The target is a mitochondrial import inner membrane translocase subunit from jawed vertebrates, or possibly one domain of it. Its site spans two helices and their adjoining loops, mixing hydrophobic side chains with polar and acidic ones.

Target sequence: MAELGEADEAELQRLVAAEQQKAQFTAQVHHIIELCWDKCVEKPRNRLDSRTENCLSSCVDRFIDTALAITSRFAQIVQKGGQ

Starting design, a 94-residue minibinder: MSEEERERRRAEYAGSPAYRFFVRFVVLKQARSYREKMRELRRLIAFVESLPDISEERREELLELLAPRLRRARREYRVAQEYLRPIDRAAADQ

Folding the sequences together gives this model.
Amino acid sequence: MAELGEADEAELQRLVAAEQQKAQFTAQVHHIIELCWDKCVEKPRNRLDSRTENCLSSCVDRFIDTALAITSRFAQIVQKGGQ
Amino acid sequence: MSEEERERRRAEYAGSPAYRFFVRFVVLKQARSYREKMRELRRLIAFVESLPDISEERREELLELLAPRLRRARREYRVAQEYLRPIDRAAADQ
Repeated sequence: MAELGEADEAELQRLVAAEQQKAQFTAQVHHIIELCWDKCVEKPRNRLDSRTENCLSSCVDRFIDTALAITSRFAQIVQKGGQ
Repeated sequence: MSEEERERRRAEYAGSPAYRFFVRFVVLKQARSYREKMRELRRLIAFVESLPDISEERREELLELLAPRLRRARREYRVAQEYLRPIDRAAADQ
């Protein structure tokens, strides 16, 4: 059942994937924001003291990946001979 | 916690300058992480392209593992930048 043209189907799949990535990014960012804010902030304020800012920064850093994980994974692939 | 409860809490915090600054901080950190991933993946691709002691089939195999990851990281970075644009515009209007 290839009723749509193959180029049209590929373009639709590309558009769907783009929207899925936007939704995934939004959900991930909101998740980090909600968890860290709830953990570190006791009440709403216009300004945060440095202790709260440090708590927020440390909390966020636990959820955001670093480039070093990519290097380590690649080293494993090369070491195994491409397995 | 229900999705409606999360939405209500976000509305409660929306007027706080500190909360808006934190949202921007998180998005910026995530964008920087994607940019750093792009840089590292480009570096690894260049390294594989320069390896002297592997067959062309092996070189191509390694590049096929890395290229899709670089494409994904570039798209993730673009998504993060597009997310920032409305936030930066709203902050400038205040």

Every structure and outcome here is computed, and none comes from an experiment. Each step makes substitutions in the best binder so far, the incumbent, and is judged against it.

Step 1. True or false: A18E+R75K weakens predicted binding.

Result: True, it becomes much weaker. Binder Ala18, early in helix 2, rests against target Leu48. Glutamate keeps that contact and reaches target Asn46, but may be too large or too charged for the spot. In binder helix 3, lysine loses the hydrogen bond from Arg75 to target Gln21. Either change could be responsible.

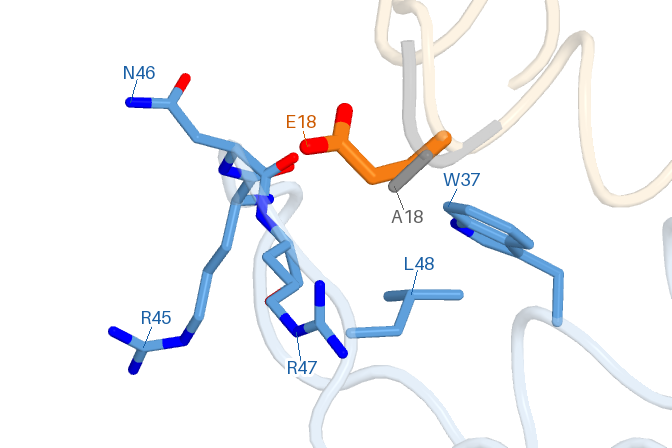
A18E beside target Asn46 and Leu48, with the old side chain gray, the new one orange and target residues blue. In every panel, a dashed line is a polar contact in that particular model; only those that persist from model to model count as bonds in the text.

Step 2. In which direction does E61K+Y83W push predicted binding?

Result: Sharply downward. Binder Tyr83 lies against target Phe25 and hydrogen-bonds to target His30, while tryptophan keeps only the packing. Binder position 61 makes no lasting contact in either form, though its charge reversal could still matter.

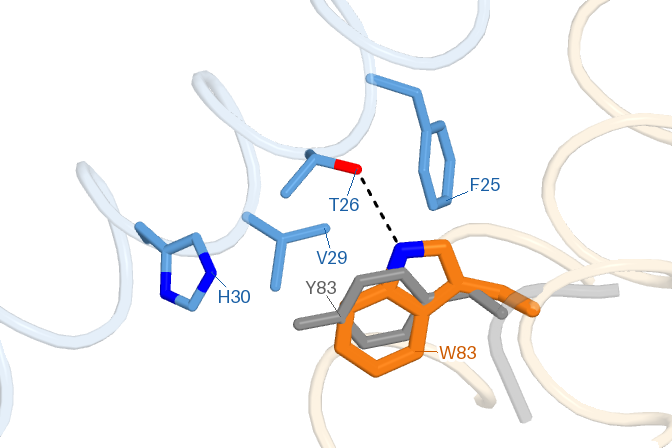
Y83W near target Phe25 and His30.

Step 3. Suppose A18Q+K37Q is present. Is the design predicted to be a poorer binder?

Result: Yes, a far poorer one. Binder Gln18 still meets target Leu48, while binder position 37 trades target Ile70 for a hydrogen bond to target Thr71. The binder shifts, and its Tyr19 and Phe22 lose target Trp37 and Ile33, respectively. Extra bulk at position 18 may be displacing the helix.

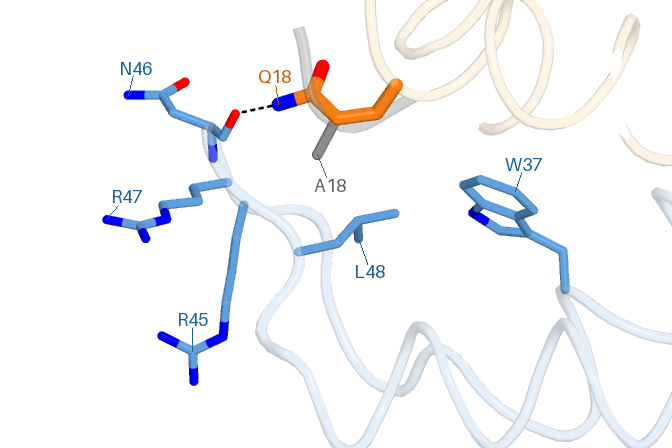
A18Q with target Trp37 and the loop from Arg45 to Leu48.

Step 4. True or false: F22Y+K37H+L65E makes a weaker binder in the model.

Result: True, by a wide margin. Binder Phe22 sits among target Ile33, Cys36, Trp37, Leu56 and Val60. Tyrosine hydrogen-bonds to the Ile33 backbone but loses Cys36 and Val60, suggesting that a hydroxyl suits this oily patch poorly. Binder His37 moves to target Leu68, binder Glu65 brings a charge against target Phe74, and the pose changes, so the blame may be shared.

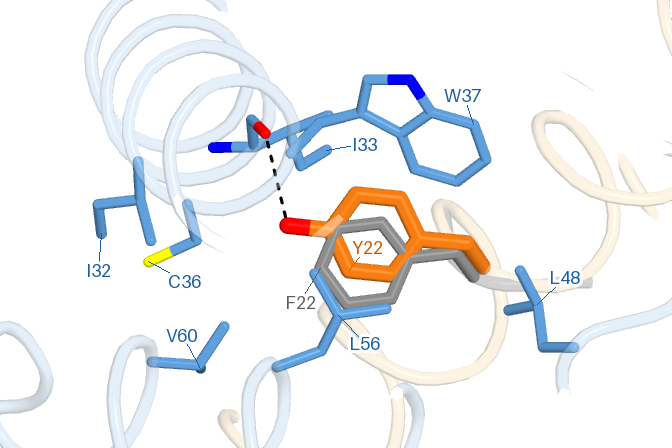
F22Y among target Ile33, Cys36, Trp37, Leu56 and Val60.

Step 5. Which way does R6I+F25E+E40M move computed binding?

Result: Downward. The binder loses the salt bridge from its Arg6 to target Glu34, and the packing of its Phe25 against target Ser57 and Val60. Binder Met40 touches target Leu68, Thr71 and Ser72 but gives up the hydrogen bond to Thr71. The new packing apparently cannot repay these losses.

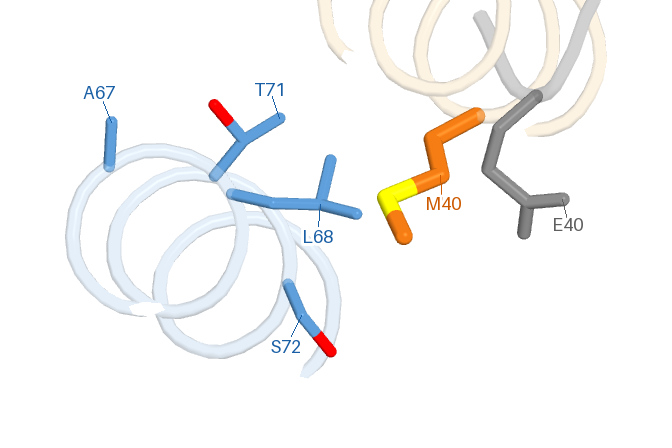
E40M near target Leu68, Thr71 and Ser72.

Step 6. Suppose the binder carries F25M+P86E. Is it expected to bind more poorly?

Result: No, it is predicted to bind better, and it becomes the incumbent. Binder Met25 keeps target Ser57 and releases Val60, while binder position 86 has no stable contact before or after. Binder Ala18 gains a backbone-to-backbone hydrogen bond with target Asn46, and binder Phe21 meets target Leu48. Flexible methionine may let helix 2 settle, or removing proline may steady helix 3.

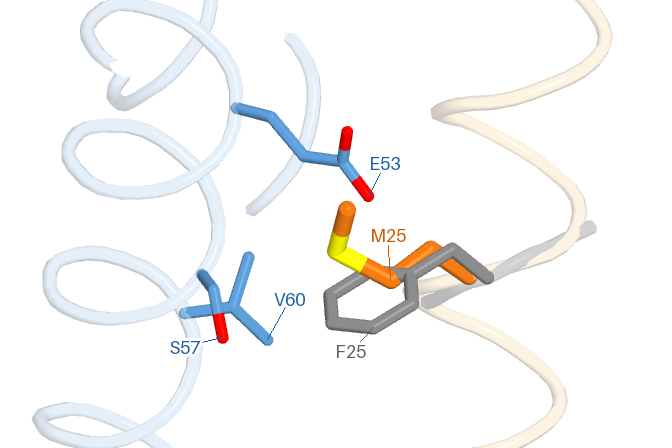
F25M beside target Glu53, Ser57 and Val60.

Step 7. True or false: Y19F+V79L lowers predicted affinity.

Result: False; it barely shifts, and the incumbent stays. Binder position 19 still packs against target Ile33 and Trp37, so its hydroxyl seems dispensable. Binder Leu79 covers target Gln21, Lys22 and Phe25, just as valine does.

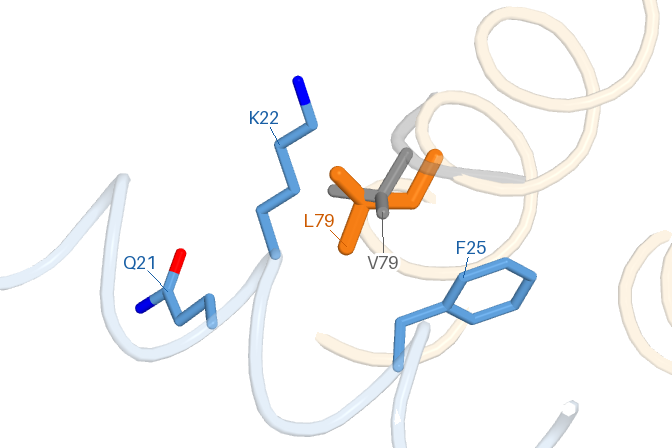
V79L against target Gln21, Lys22 and Phe25.

Step 8. In which direction does M38L+L44Y+F47G push modelled binding?

Result: Upward, and all three substitutions are carried forward. Binder Leu44 touches target Phe74, whereas the larger tyrosine spreads across target Ile70, Ala75 and Val78. Binder positions 38 and 47 have no sustained contact in either design. Broader hydrophobic coverage by the ring is a plausible cause, though this step does not isolate it.

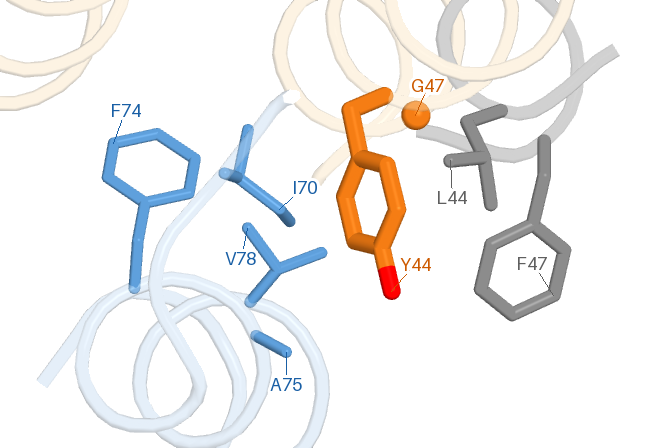
L44Y+F47G with target Ile70, Phe74, Ala75 and Val78.

Step 9. Suppose M1V+R9H+F22L is introduced. Does predicted binding suffer?

Result: No, it is about as good as before, and the incumbent stays. Binder Leu22 holds target Ile33, Trp37 and Leu56 but drops Cys36 and Val60, so a smaller hydrophobic group seems adequate. Target Asp38 loses its salt bridge with binder Arg9 and a glancing contact with binder Met1, at no evident net cost.

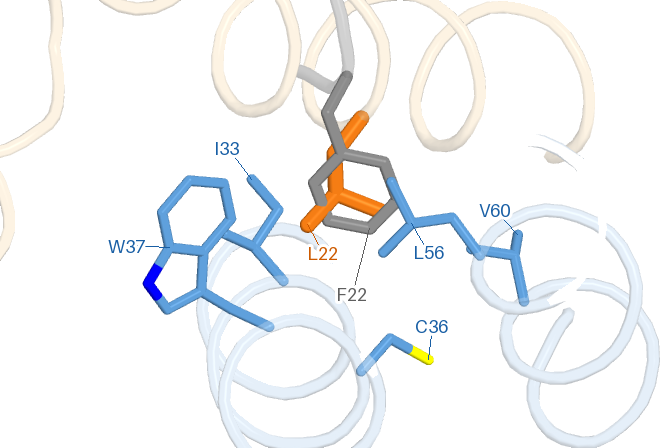
F22L among target Ile33, Trp37 and Leu56.

Step 10. True or false: Y19F+V23L weakens computed binding.

Result: False; it hardly changes, and neither substitution is kept. Binder Phe19 again preserves the ring contacts with target Ile33 and Trp37. Binder Val23 packs against target Ile33, while leucine only grazes target Val29 and Ile33, so the extra carbon appears to add little.

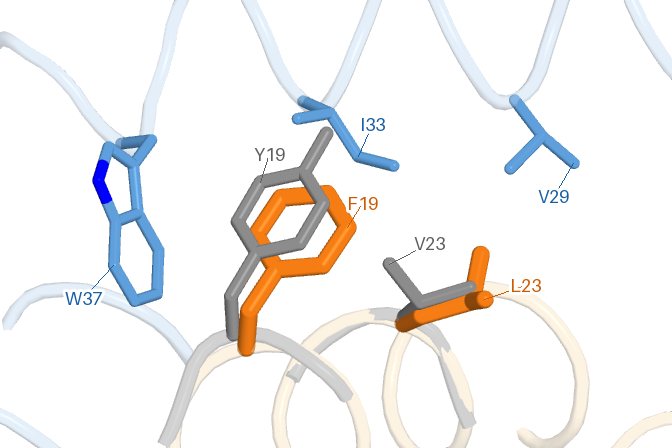
Y19F+V23L near target Val29, Ile33 and Trp37.

Step 11. Which way does R10H+A18N+R75W send predicted binding?

Result: Steeply downward. Binder Asn18 hydrogen-bonds to the backbone of target Arg45 and Asn46 but lacks alanine's packing against target Arg47. Binder His10 forfeits the salt bridge to target Glu34, and binder Trp75 leaves target Gln21 to lie on target Ala17 and Ala18. Any of these losses could outweigh the new contacts.

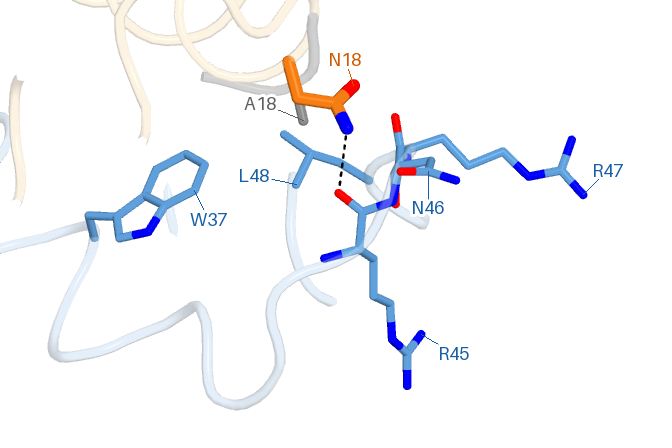
A18N beside target Arg45, Asn46 and Arg47.

Step 12. Suppose A18F+R58H is present. Is the modelled binder a poorer one?

Result: Yes, much poorer. Binder Phe18 reaches target Trp37 and Val41 but loses the backbone hydrogen bond with target Asn46. Binder Arg58 hydrogen-bonds to the backbone of target Gly82 and Gln83, whereas the shorter histidine merely brushes that tail. The drop may reflect loosening at both places.

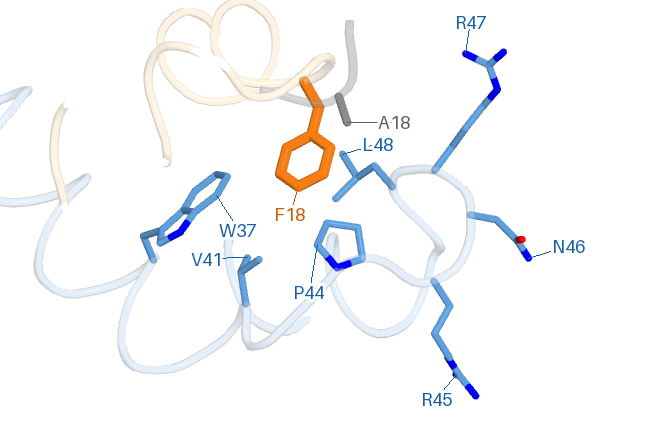
A18F near target Trp37, Val41, Asn46 and Leu48.

Step 13. True or false: F22L+E40F reduces predicted affinity.

Result: False; it is roughly level, and the incumbent remains. Binder Leu22 again keeps target Ile33, Trp37 and Leu56. Binder Glu40 only skims target Ala69, while phenylalanine packs against target Thr71 and Phe74. The pose shifts and binder Ala18 loses its hold on the target loop, so gains and losses may cancel.

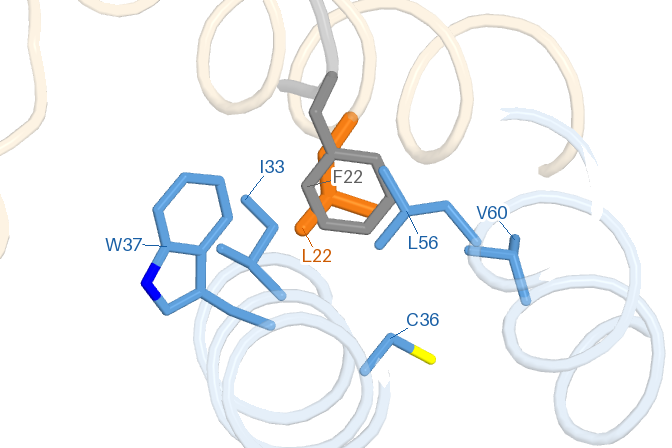
F22L with target Ile33, Cys36, Trp37, Leu56 and Val60.

Step 14. In which direction does Q30L+Y34H push computed binding?

Result: Downward. Binder Gln30 and Tyr34 both hydrogen-bond to target Gln28, and Gln30 also bonds to the backbone of target Asp65. Leucine packs here, reaching target Ile32, but its side chain cannot form those bonds. Binder His34 retains just a faint touch on target Phe25. This region seems to need polar partners as well as packing.

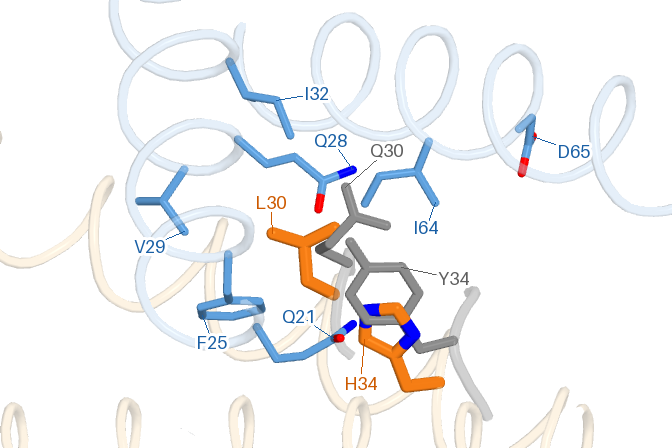
Q30L+Y34H around target Phe25, Gln28, Ile32 and Asp65.

Step 15. Suppose the binder carries K37E+R58E. Is poorer binding predicted?

Result: Yes, it is poorer. Binder position 37 moves from target Ala69 to Leu68, and binder Glu58 loses arginine's hydrogen bonds to the target tail. Glutamate cannot donate to backbone carbonyls, which may explain part of the decline.

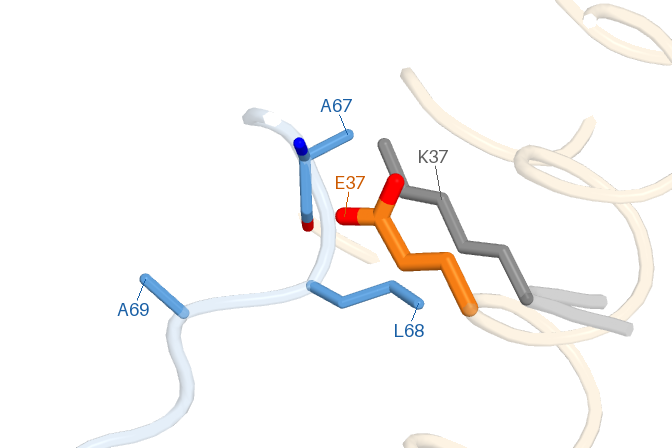
K37E beside target Ala67, Leu68 and Ala69.

Step 16. True or false: M25S+Q30L+E76N weakens modelled binding.

Result: True, greatly. Binder Ser25 no longer reaches target Ser57, and binder Leu30 again sacrifices the hydrogen bonds to target Gln28 and Asp65. Binder position 76 stays at the fringe, near target Gln21. Binder Ala18 and Phe21 also lose contacts with the target loop, suggesting that helix 2 is less well seated.

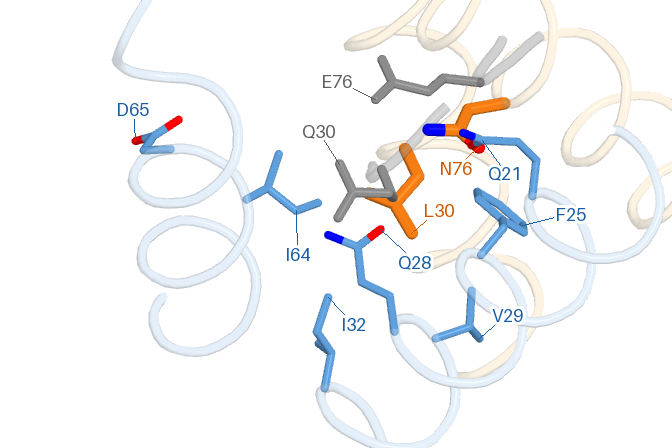
Q30L+E76N with target Gln21, Phe25, Gln28 and Asp65.

Step 17. Which way does F22W+I54L+V79L move predicted binding?

Result: Downward. Binder Trp22 exchanges target Cys36 and Val60 for the polar Glu53 and Ser57, as though the larger ring overflows the hydrophobic patch. Binder position 54 remains marginal at the target tail, and binder Leu79 keeps valine's partners. Tryptophan is therefore the likeliest cause, though it is not tested alone.

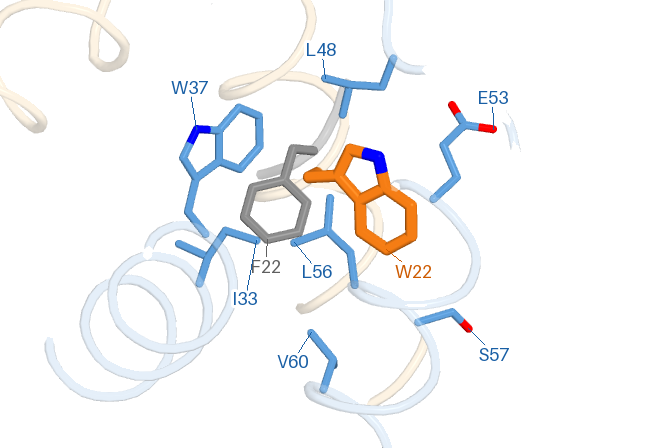
F22W among target Trp37, Glu53, Ser57 and Val60.

Step 18. Suppose S33A+L66I is introduced. Is the design expected to be a poorer binder?

Result: Yes, a poorer one. Alanine lacks the hydroxyl of binder Ser33 and loses its hydrogen bond to the backbone of target Asp65. Binder Ile66, branched closer to the backbone than leucine, loses contact with target Phe74. Either small change could account for the decline.

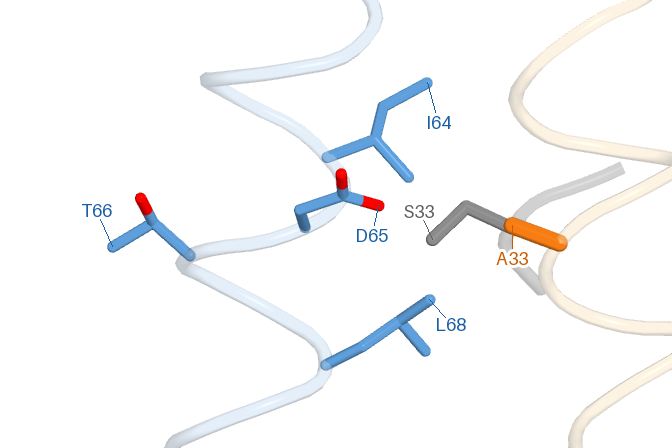
S33A near target Ile64, Asp65 and Leu68.

The best design overall is the incumbent from step 8. It carries F25M+M38L+L44Y+F47G+P86E and is predicted to bind better than the starting design, with a confidently modelled interface.

Final sequence: MSEEERERRRAEYAGSPAYRFFVRMVVLKQARSYREKLRELRRYIAGVESLPDISEERREELLELLAPRLRRARREYRVAQEYLREIDRAAADQ

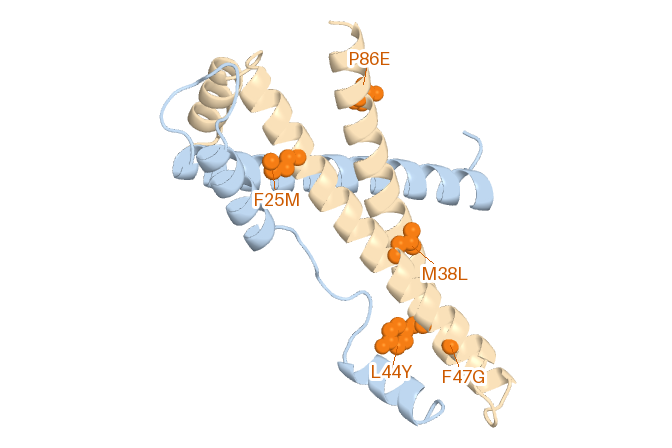
The whole final complex, with the target pale blue, the binder pale orange and side chains that differ from the start as orange spheres.

The predictions favor a binder whose helix 2 carries most of the interface. Its hydrophobic center uses an aromatic ring at position 19 and phenylalanine or leucine at 22, both against target Ile33 and Trp37, with valines at binder positions 23, 26 and 27 alongside. Binder position 18 appears to need a small side chain beside the target loop: every design with glutamate, glutamine, asparagine or phenylalanine in place of alanine fares far worse, although each has other substitutions too.

Farther along, the predictions favor hydrogen bonds from binder Gln30, Ser33 and Tyr34 to target Gln28 or the Asp65 backbone. Binder Met25 and Tyr44 each arrive in a winning combination, so their individual worth is uncertain. In binder helix 3, the favored arrangement has leucines against target Phe74, Arg58 bonding to the target tail, and Val79 and Tyr83 against target Phe25.

With the caution that these substitutions all come in groups, the predictions argue against enlarging binder position 18, putting tyrosine or tryptophan at 22, placing serine or glutamate at 25, or giving up the hydrogen bonds at 30, 33, 34 and 58.